# Nanobody variants against an archaeal PRC-barrel protein

The starting design was a 118-residue nanobody, modelled with all three CDRs and part of its framework against an archaeal PRC-barrel domain-containing protein.

Target: MSTGFGHELLGREIVDSLGDTLGHLKDMQIDINTGQIINLLVDLEANLDPSKLPWSMVDGLMRVPADLVERVATKIHLRP

Starting design: ELQLVESGGGLVQAGGSLTVSCAASGRTSSIFSMGWSRQAPGKERELVAVIYSSGSTNYADTVKGRFTISRDNAKNTLYLQMNSLKPEDTAMYYCAALALDPGLRIYWGQGTQVTVSG

Computed backbone of the complex, before any changes:
């Protein structure tokens, strides 16, 4: 379903609490049973080393817990 | 926390029309998109219509041309106008919103029943 609720957020830049770019939102992991968003799937910036970040990778994308999102505007801002 | 309350469901004859509404409360400025899903007995919940923050809309093929989603931001209310209703439109209709309040989640209402007879 390419036109779901989260579609308008795809491609937005994701920044950490210091304003540094992590990457861009590629997809979301949703709990089928509840409809809740579990993780953002982030296409990391090429210059970032995934091993130095606190989150795991799946299929080349970093899984960032959705509950870390502090603010969504032009960019998606994560809390510390 | 964002809360969604549906109303306006009921019994309607096939070919008739009905409007269902969804009142949003809480931090409604954090809503990005809103929409309607429906679930008939014994079936999976299906997305019916969505309206994005831009005002653009998208509809399931099964309702396209018959249903219209709209949003009144001043009243924090979402509407679904359903025309040319068919018995297969019978379902519990759920309001949903993608919002940050407090977390980034899809928030769901409790549902309103629409029953199409004839």
């Amino acid at each position: 379903m390419s036109t779901g609720f989260g579609h308008e957020l795809l491609g937005r830049e994701i920044v950490d609490s210091l304003g540094d770019t992590l990457g861009h939102l590629k997809d979301m992991q949703i709990d089928i049973n509840t409809g809740q968003i579990i993780n953002l799937l982030v296409d990391l910036e090429a210059n970032l080393d995934p091993s130095k970040l606190p989150w795991s990778m799946v299929d080349g994308l970093m899984r960032v817990p959705a509950d870390l999102v502090e603010r969504v505007a032009t960019k998606i801002h994560l809390r510390p | 926390e964002l809360q969604l309350v549906e109303s306006g469901g009921g019994l309607v004859q096939a070919g008739g029309s009905l409007t269902v509404s969804c009142a949003a409360s809480g931090r409604t400025s954090s809503i990005f998109s809103m929409g309607w899903s429906r679930q008939a007995p014994g079936k999976e919940r299906e997305l019916v219509a969505v309206i994005y923050s831009s005002g653009s809309t998208n509809y399931a093929d099964t309702v396209k041309g018959r249903f219209t989603i709209s949003r009144d931001n001043a009243k924090n209310t979402l509407y679904l106008q359903m025309n040319s209703l068919k018995p297969e439109d019978t379902a519990m209709y759920y309001c949903a919103a993608l919002a940050l309040d407090p977390g980034l989640r899809i928030y769901w209402g409790q549902g309103t029943q629409v029953t199409v007879s004839g």

Numbering is sequential along each chain and follows no antibody scheme. Binder Leu47, Val50, Ala96, Leu98 and Ile106 surrounded target Phe5, in a loop near the N terminus. CDR2 lay against the helix bearing target His7 and Glu8, while CDR3 also reached target Gln36, Val69 and Arg71. Every structure and outcome here came from prediction, not from an experiment.

1. Ser33Gly removed a CDR1 side chain that hydrogen-bonded to the backbone of target Phe5. Predicted affinity decreased. Gly33 made no stable contact, and new CDR3 backbone hydrogen bonds to target Ala66 and Val69 apparently did not compensate.

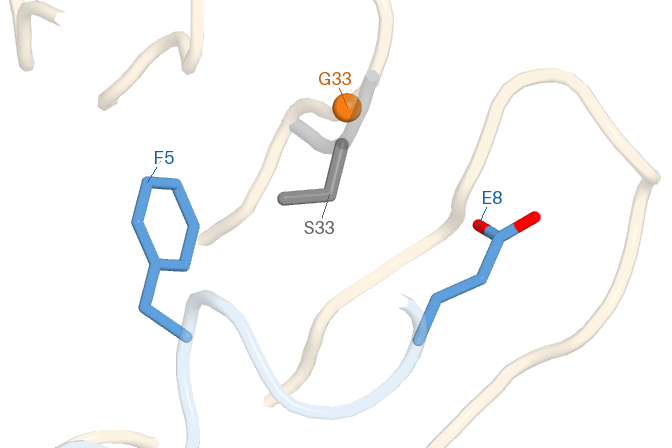
Ser33Gly, with the old side chain in gray, the new residue in orange, and target Phe5 and Glu8 in blue. Dashes in these pictures mark polar contacts in a single prediction; a bond that most other predictions lack is treated as absent in the text.

2. Tyr52Met replaced a CDR2 residue that lay against target His7 and Glu8 and hydrogen-bonded to the Gly4 backbone. The calculation disfavored it. Methionine kept the packing but, lacking a hydroxyl, lost the hydrogen bond, a likely source of the penalty.

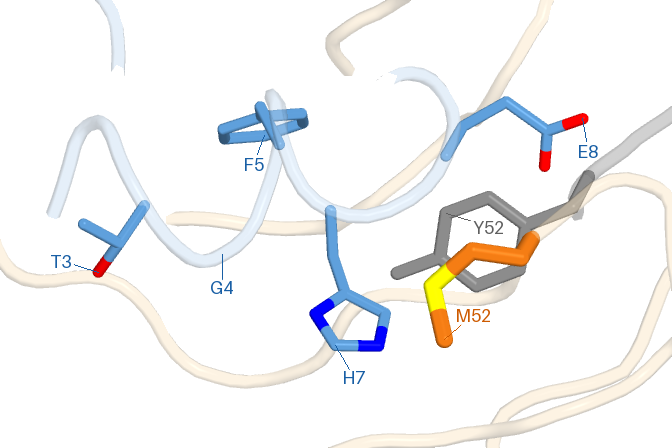
Tyr52Met beside target Gly4, His7 and Glu8.

3. Ser33Leu put a larger, nonpolar residue in place of the serine bonded to the target Phe5 backbone. It was predicted to bind far more weakly. No reliable pose emerged; leucine may have been too bulky so near the target's main chain.

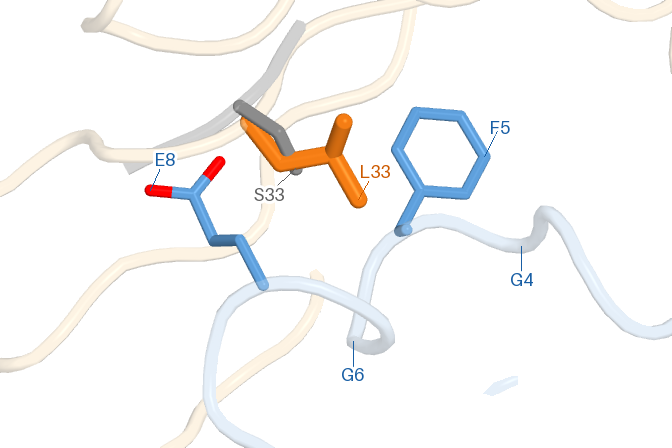
Ser33Leu overlaid on the earlier pose, near target Phe5 and Glu8.

4. Leu104Tyr changed the CDR3 leucine resting on target Val69. Predicted affinity fell sharply. The complex could not be modelled confidently, so a poor fit of the long ring in this mostly nonpolar patch was only a possibility.

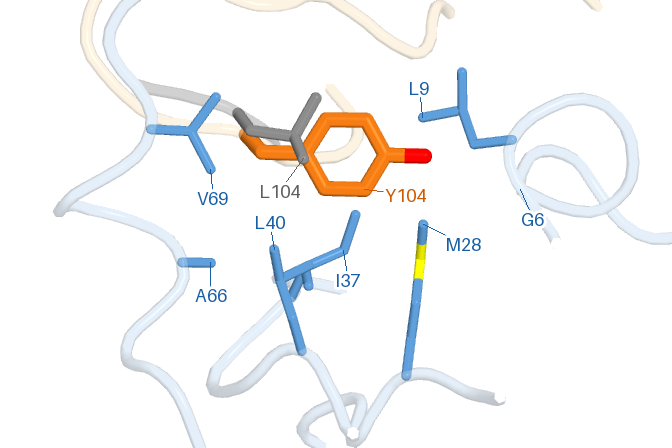
Leu104Tyr superimposed on the earlier pose, among target Ile37, Leu40 and Val69.

5. Ala96Tyr enlarged a CDR3 residue whose methyl group touched target Phe5. This was strongly disfavored by the calculation. The binding arrangement became uncertain, perhaps because tyrosine claimed space needed by the target's ring.

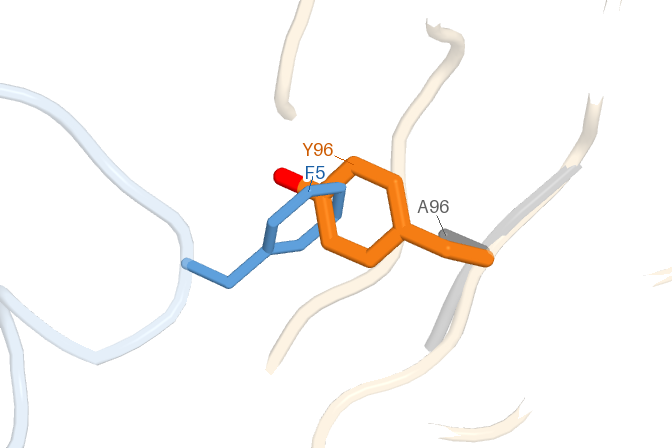
Ala96Tyr placed on the earlier pose, beside target Phe5.

6. Asn58Tyr exchanged a CDR2 residue that touched and hydrogen-bonded to target Thr3. Predicted affinity was essentially unchanged, and Asn58 was retained. Tyr58 had no lasting target contact, suggesting that the interaction with Thr3 contributed little.

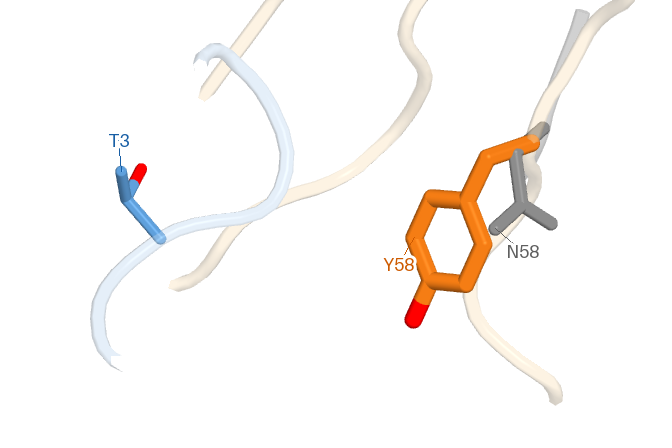
Asn58Tyr near target Thr3.

7. Tyr52Arg introduced a positive charge where tyrosine met target Gly4, His7 and Glu8. It was expected to reduce affinity. Arginine touched only Glu8 and formed no salt bridge. As with methionine, a flexible chain seemed a poor substitute for the ring and its hydroxyl.

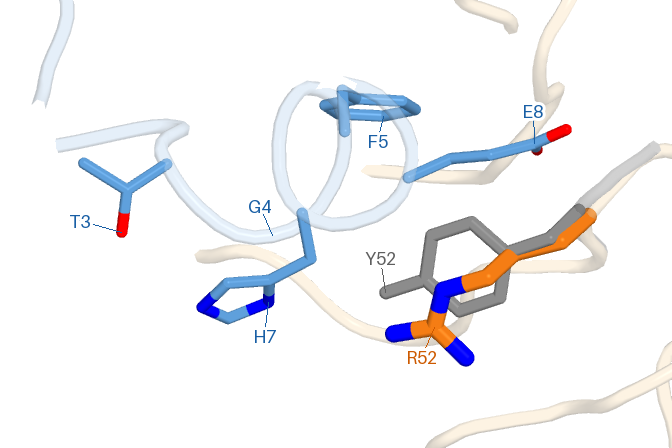
Tyr52Arg with target Gly4, His7 and Glu8.

8. Leu104Lys placed an amine-tipped chain at the contact with target Val69. The variant was predicted to bind much more weakly. It gave no dependable pose, though the cost of burying a charge among nonpolar residues was a plausible cause.

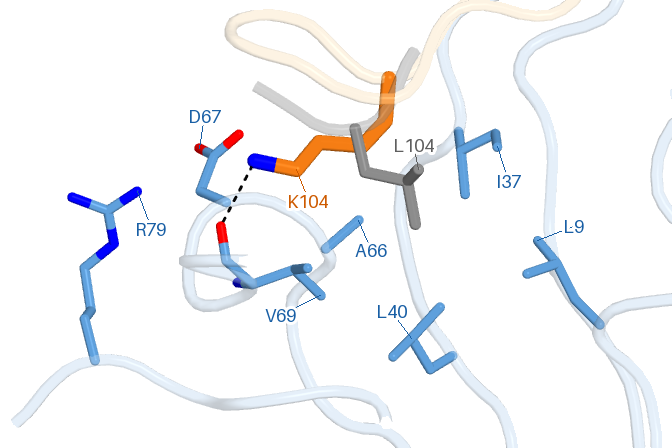
Leu104Lys with target Leu40, Asp67 and Val69.

9. Ile106Ser shortened a CDR3 residue that packed against target Phe5, Gly35 and Ile37 and bonded through its backbone to Gln36. It was predicted to impair binding. Serine kept that hydrogen bond and added one to the target Gly35 backbone, but the lost nonpolar packing probably mattered more.

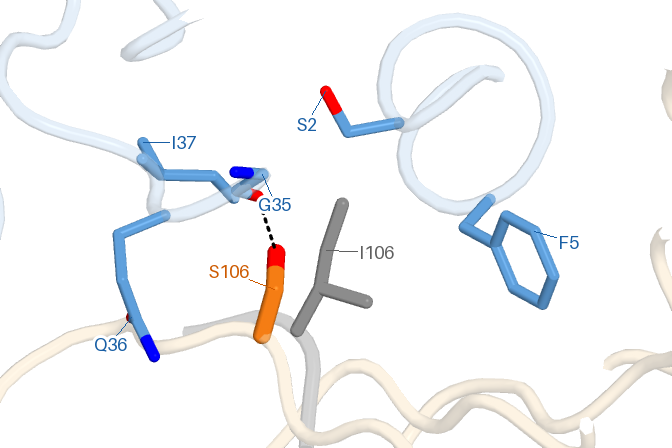
Ile106Ser beside target Phe5, Gly35, Gln36 and Ile37.

10. Gly35Leu added a side chain to the binder's CDR1, where glycine only grazed target Phe5. Predicted affinity decreased steeply. No trustworthy pose was found; as at binder position 96, the added bulk may have crowded the target's ring.

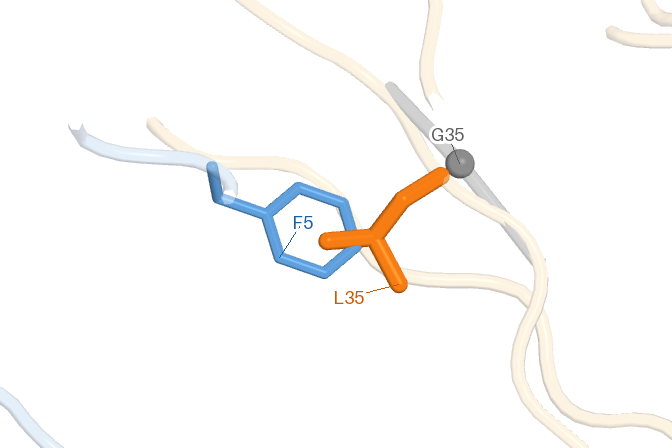
Binder Gly35Leu overlaid on the earlier pose, next to target Phe5.

11. Gly103Arg altered a CDR3 residue with no consistent target contact. Predicted affinity increased, and this variant became the working design. Arg103 formed a salt bridge with Asp67 on a target helix, as did binder Arg105. Pairing with this previously unused acidic residue probably explained the gain.

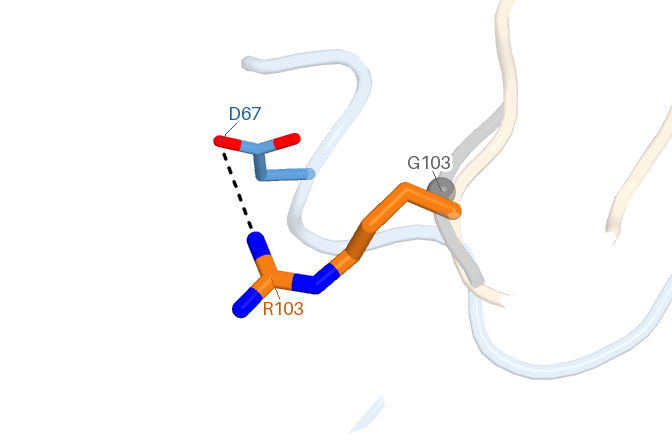
Gly103Arg near target Asp67.

12. Ser33Val replaced a serine that now both packed against target Phe5 and bonded to its backbone. The calculation heavily disfavored it. Valine touched target Phe5 and Glu8 without the hydrogen bond, while binder Arg105 lost its salt bridge and Ile106 its bond to target Gln36. Like glycine and leucine, valine lacked the hydroxyl this site appeared to need.

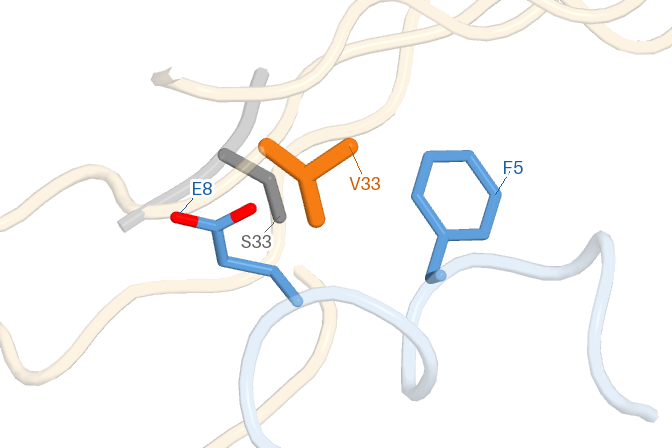
Ser33Val with target Phe5 and Glu8.

13. Ser53Arg changed a CDR2 serine that hydrogen-bonded to target Glu8 through both backbone and side chain. It was expected to enhance affinity and joined Gly103Arg in the working design. Arg53 itself only brushed Glu8, but the binder Ser54 backbone now bonded to that glutamate, and Tyr52 gained packing against target Phe5. The benefit may have come through these neighbors, or from longer-range charge attraction.

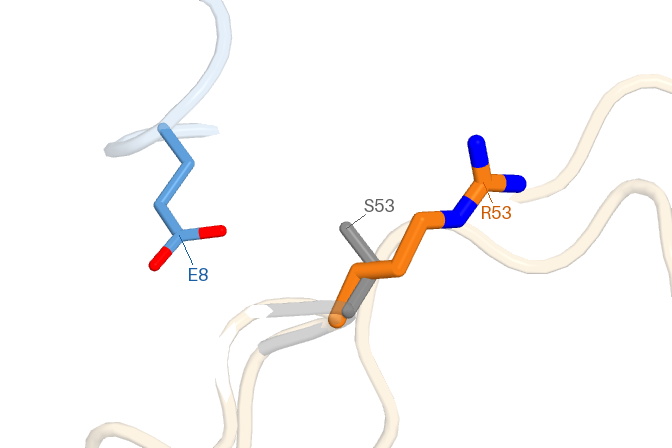
Ser53Arg beside target Glu8.

14. Leu104Met set a longer, unbranched chain where leucine met target Val69. A large decrease in predicted affinity followed. Methionine reached target Ile37 and Leu40 as well as Val69, but binder Leu100 left target Arg71, and the Ser54 backbone lost its bond to target Glu8. Accommodating it may have shifted the wider interface.

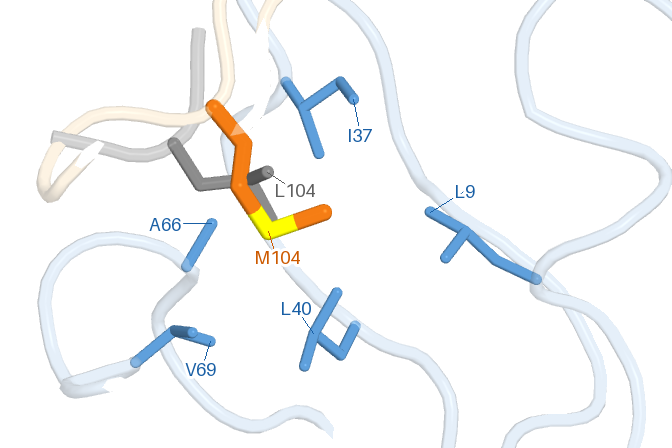
Leu104Met among target Ile37, Leu40 and Val69.

15. Leu98Arg brought a charge to a CDR3 position that now lay against target Phe5 and Met28. It was predicted to impair binding severely. The nanobody could not be placed with confidence; arginine was presumably ill suited to such hydrophobic surroundings.

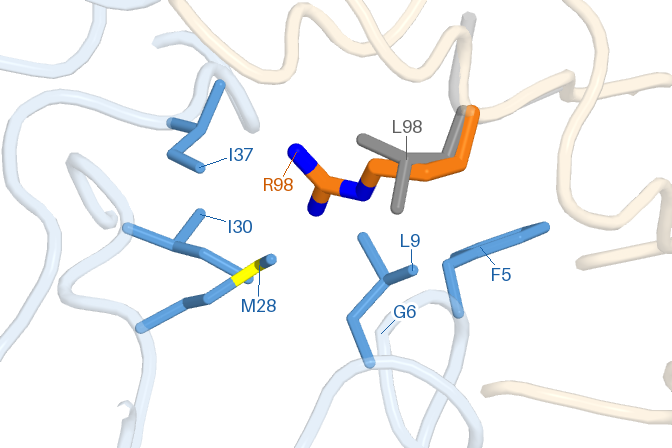
Leu98Arg superimposed on the earlier pose, near target Phe5, Leu9 and Met28.

16. Leu98Met made a nonpolar exchange at the same contact with target Phe5 and Met28. Predicted affinity dropped greatly. Methionine additionally touched target Gly6, Leu9 and Ile37, yet the binder lost the Arg105 salt bridge and the recently gained Tyr52 and Ser54 contacts. Broader local packing seemed to come at the expense of fit elsewhere.

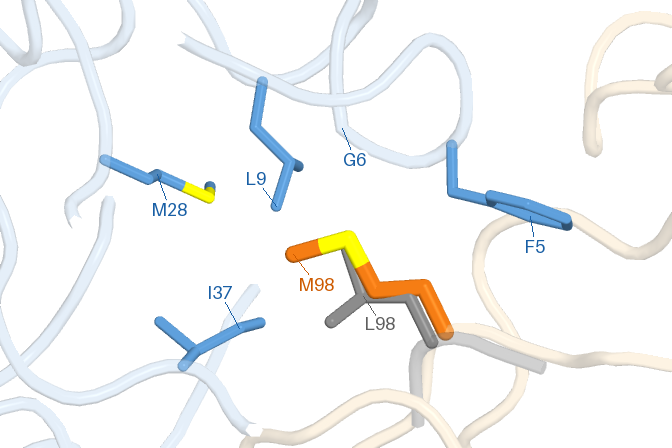
Leu98Met with target Phe5, Gly6, Leu9, Met28 and Ile37.

17. Ile106Thr put a smaller, polar residue where isoleucine now touched target Ile30 and bonded through its backbone to Gln36. The variant was predicted to bind more weakly. Threonine kept that bond, touched target Phe5 and hydrogen-bonded to the target Gly35 backbone. As with serine, an added polar contact apparently could not replace hydrophobic bulk.

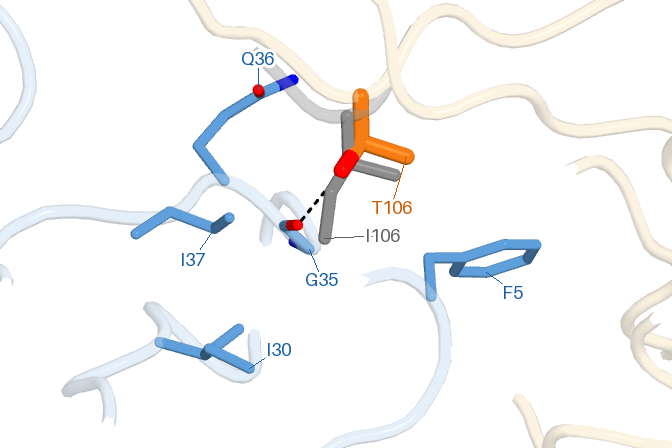
Ile106Thr beside target Phe5, Ile30, Gly35 and Gln36.

18. Arg103Gln neutralized a residue that, in the working design, hydrogen-bonded to the target Asp67 backbone and sat near the like charge of target Arg79. It was expected to reduce affinity substantially. Glutamine scarcely reached Asp67, binder Arg105 lost its salt bridge, and Leu104 left target Val69. Arg103 may therefore have held this stretch of CDR3 in place despite any repulsion.

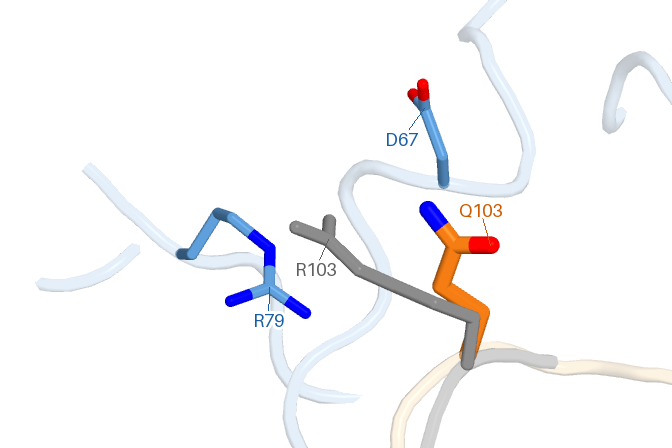
Arg103Gln near target Asp67 and Arg79.

19. Arg103Trp substituted a large aromatic group for the same arginine beside target Asp67 and Arg79. The calculation strongly disfavored the change. Tryptophan packed against both residues, but the backbone hydrogen bond and the binder Arg105 salt bridge were absent, suggesting that surface contact alone was insufficient here.

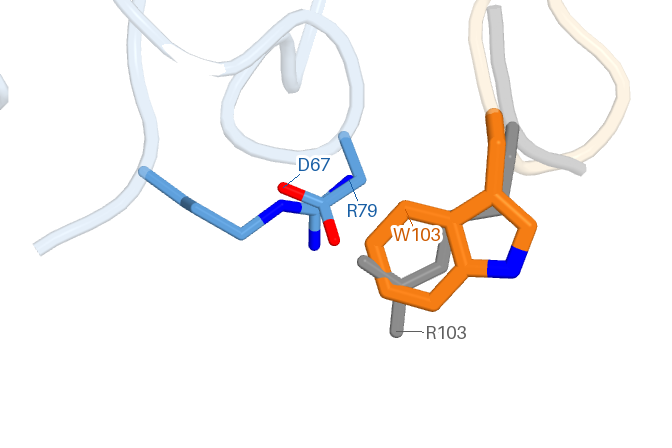
Arg103Trp with target Asp67 and Arg79.

The best design overall carried Ser53Arg + Gly103Arg. It had a confidently modelled interface and was predicted to bind far more tightly than the starting design.

Final design: ELQLVESGGGLVQAGGSLTVSCAASGRTSSIFSMGWSRQAPGKERELVAVIYRSGSTNYADTVKGRFTISRDNAKNTLYLQMNSLKPEDTAMYYCAALALDPRLRIYWGQGTQVTVSG

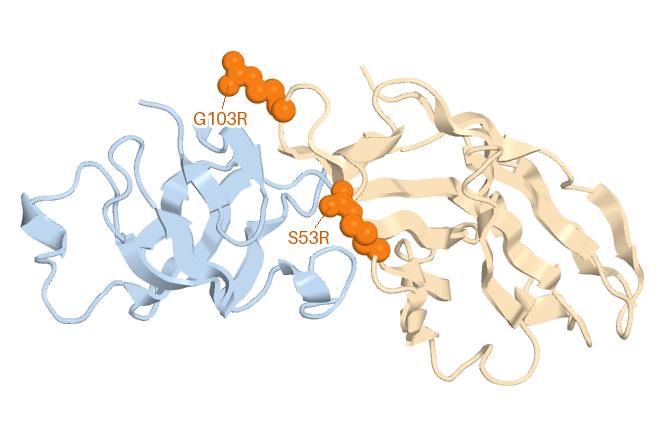
The final complex, with the target in pale blue, the binder in pale orange, and the Ser53Arg and Gly103Arg side chains as orange spheres.

For this target, the predictions favored a close nonpolar enclosure of Phe5 by binder Leu47, Val50, Ala96 and Leu98, with binder positions 35 and 96 kept small. They favored hydroxyl-bearing Ser33 and Tyr52 for bonding to the adjacent target backbone, and branched hydrophobic Leu98, Leu104 and Ile106 against target Met28, Val69 and Ile30, respectively. The predicted gains came from arginines near acidic target residues: position 53 by Glu8, and position 103, alongside binder Arg105, by Asp67. Binder position 58 tolerated tyrosine without benefit. The calculations argued against charge at binder positions 52, 98 and 104, small polar residues at 106, uncharged residues at 103, tyrosine at 104, and even methionine at 98 or 104, where extra local contacts came with losses elsewhere.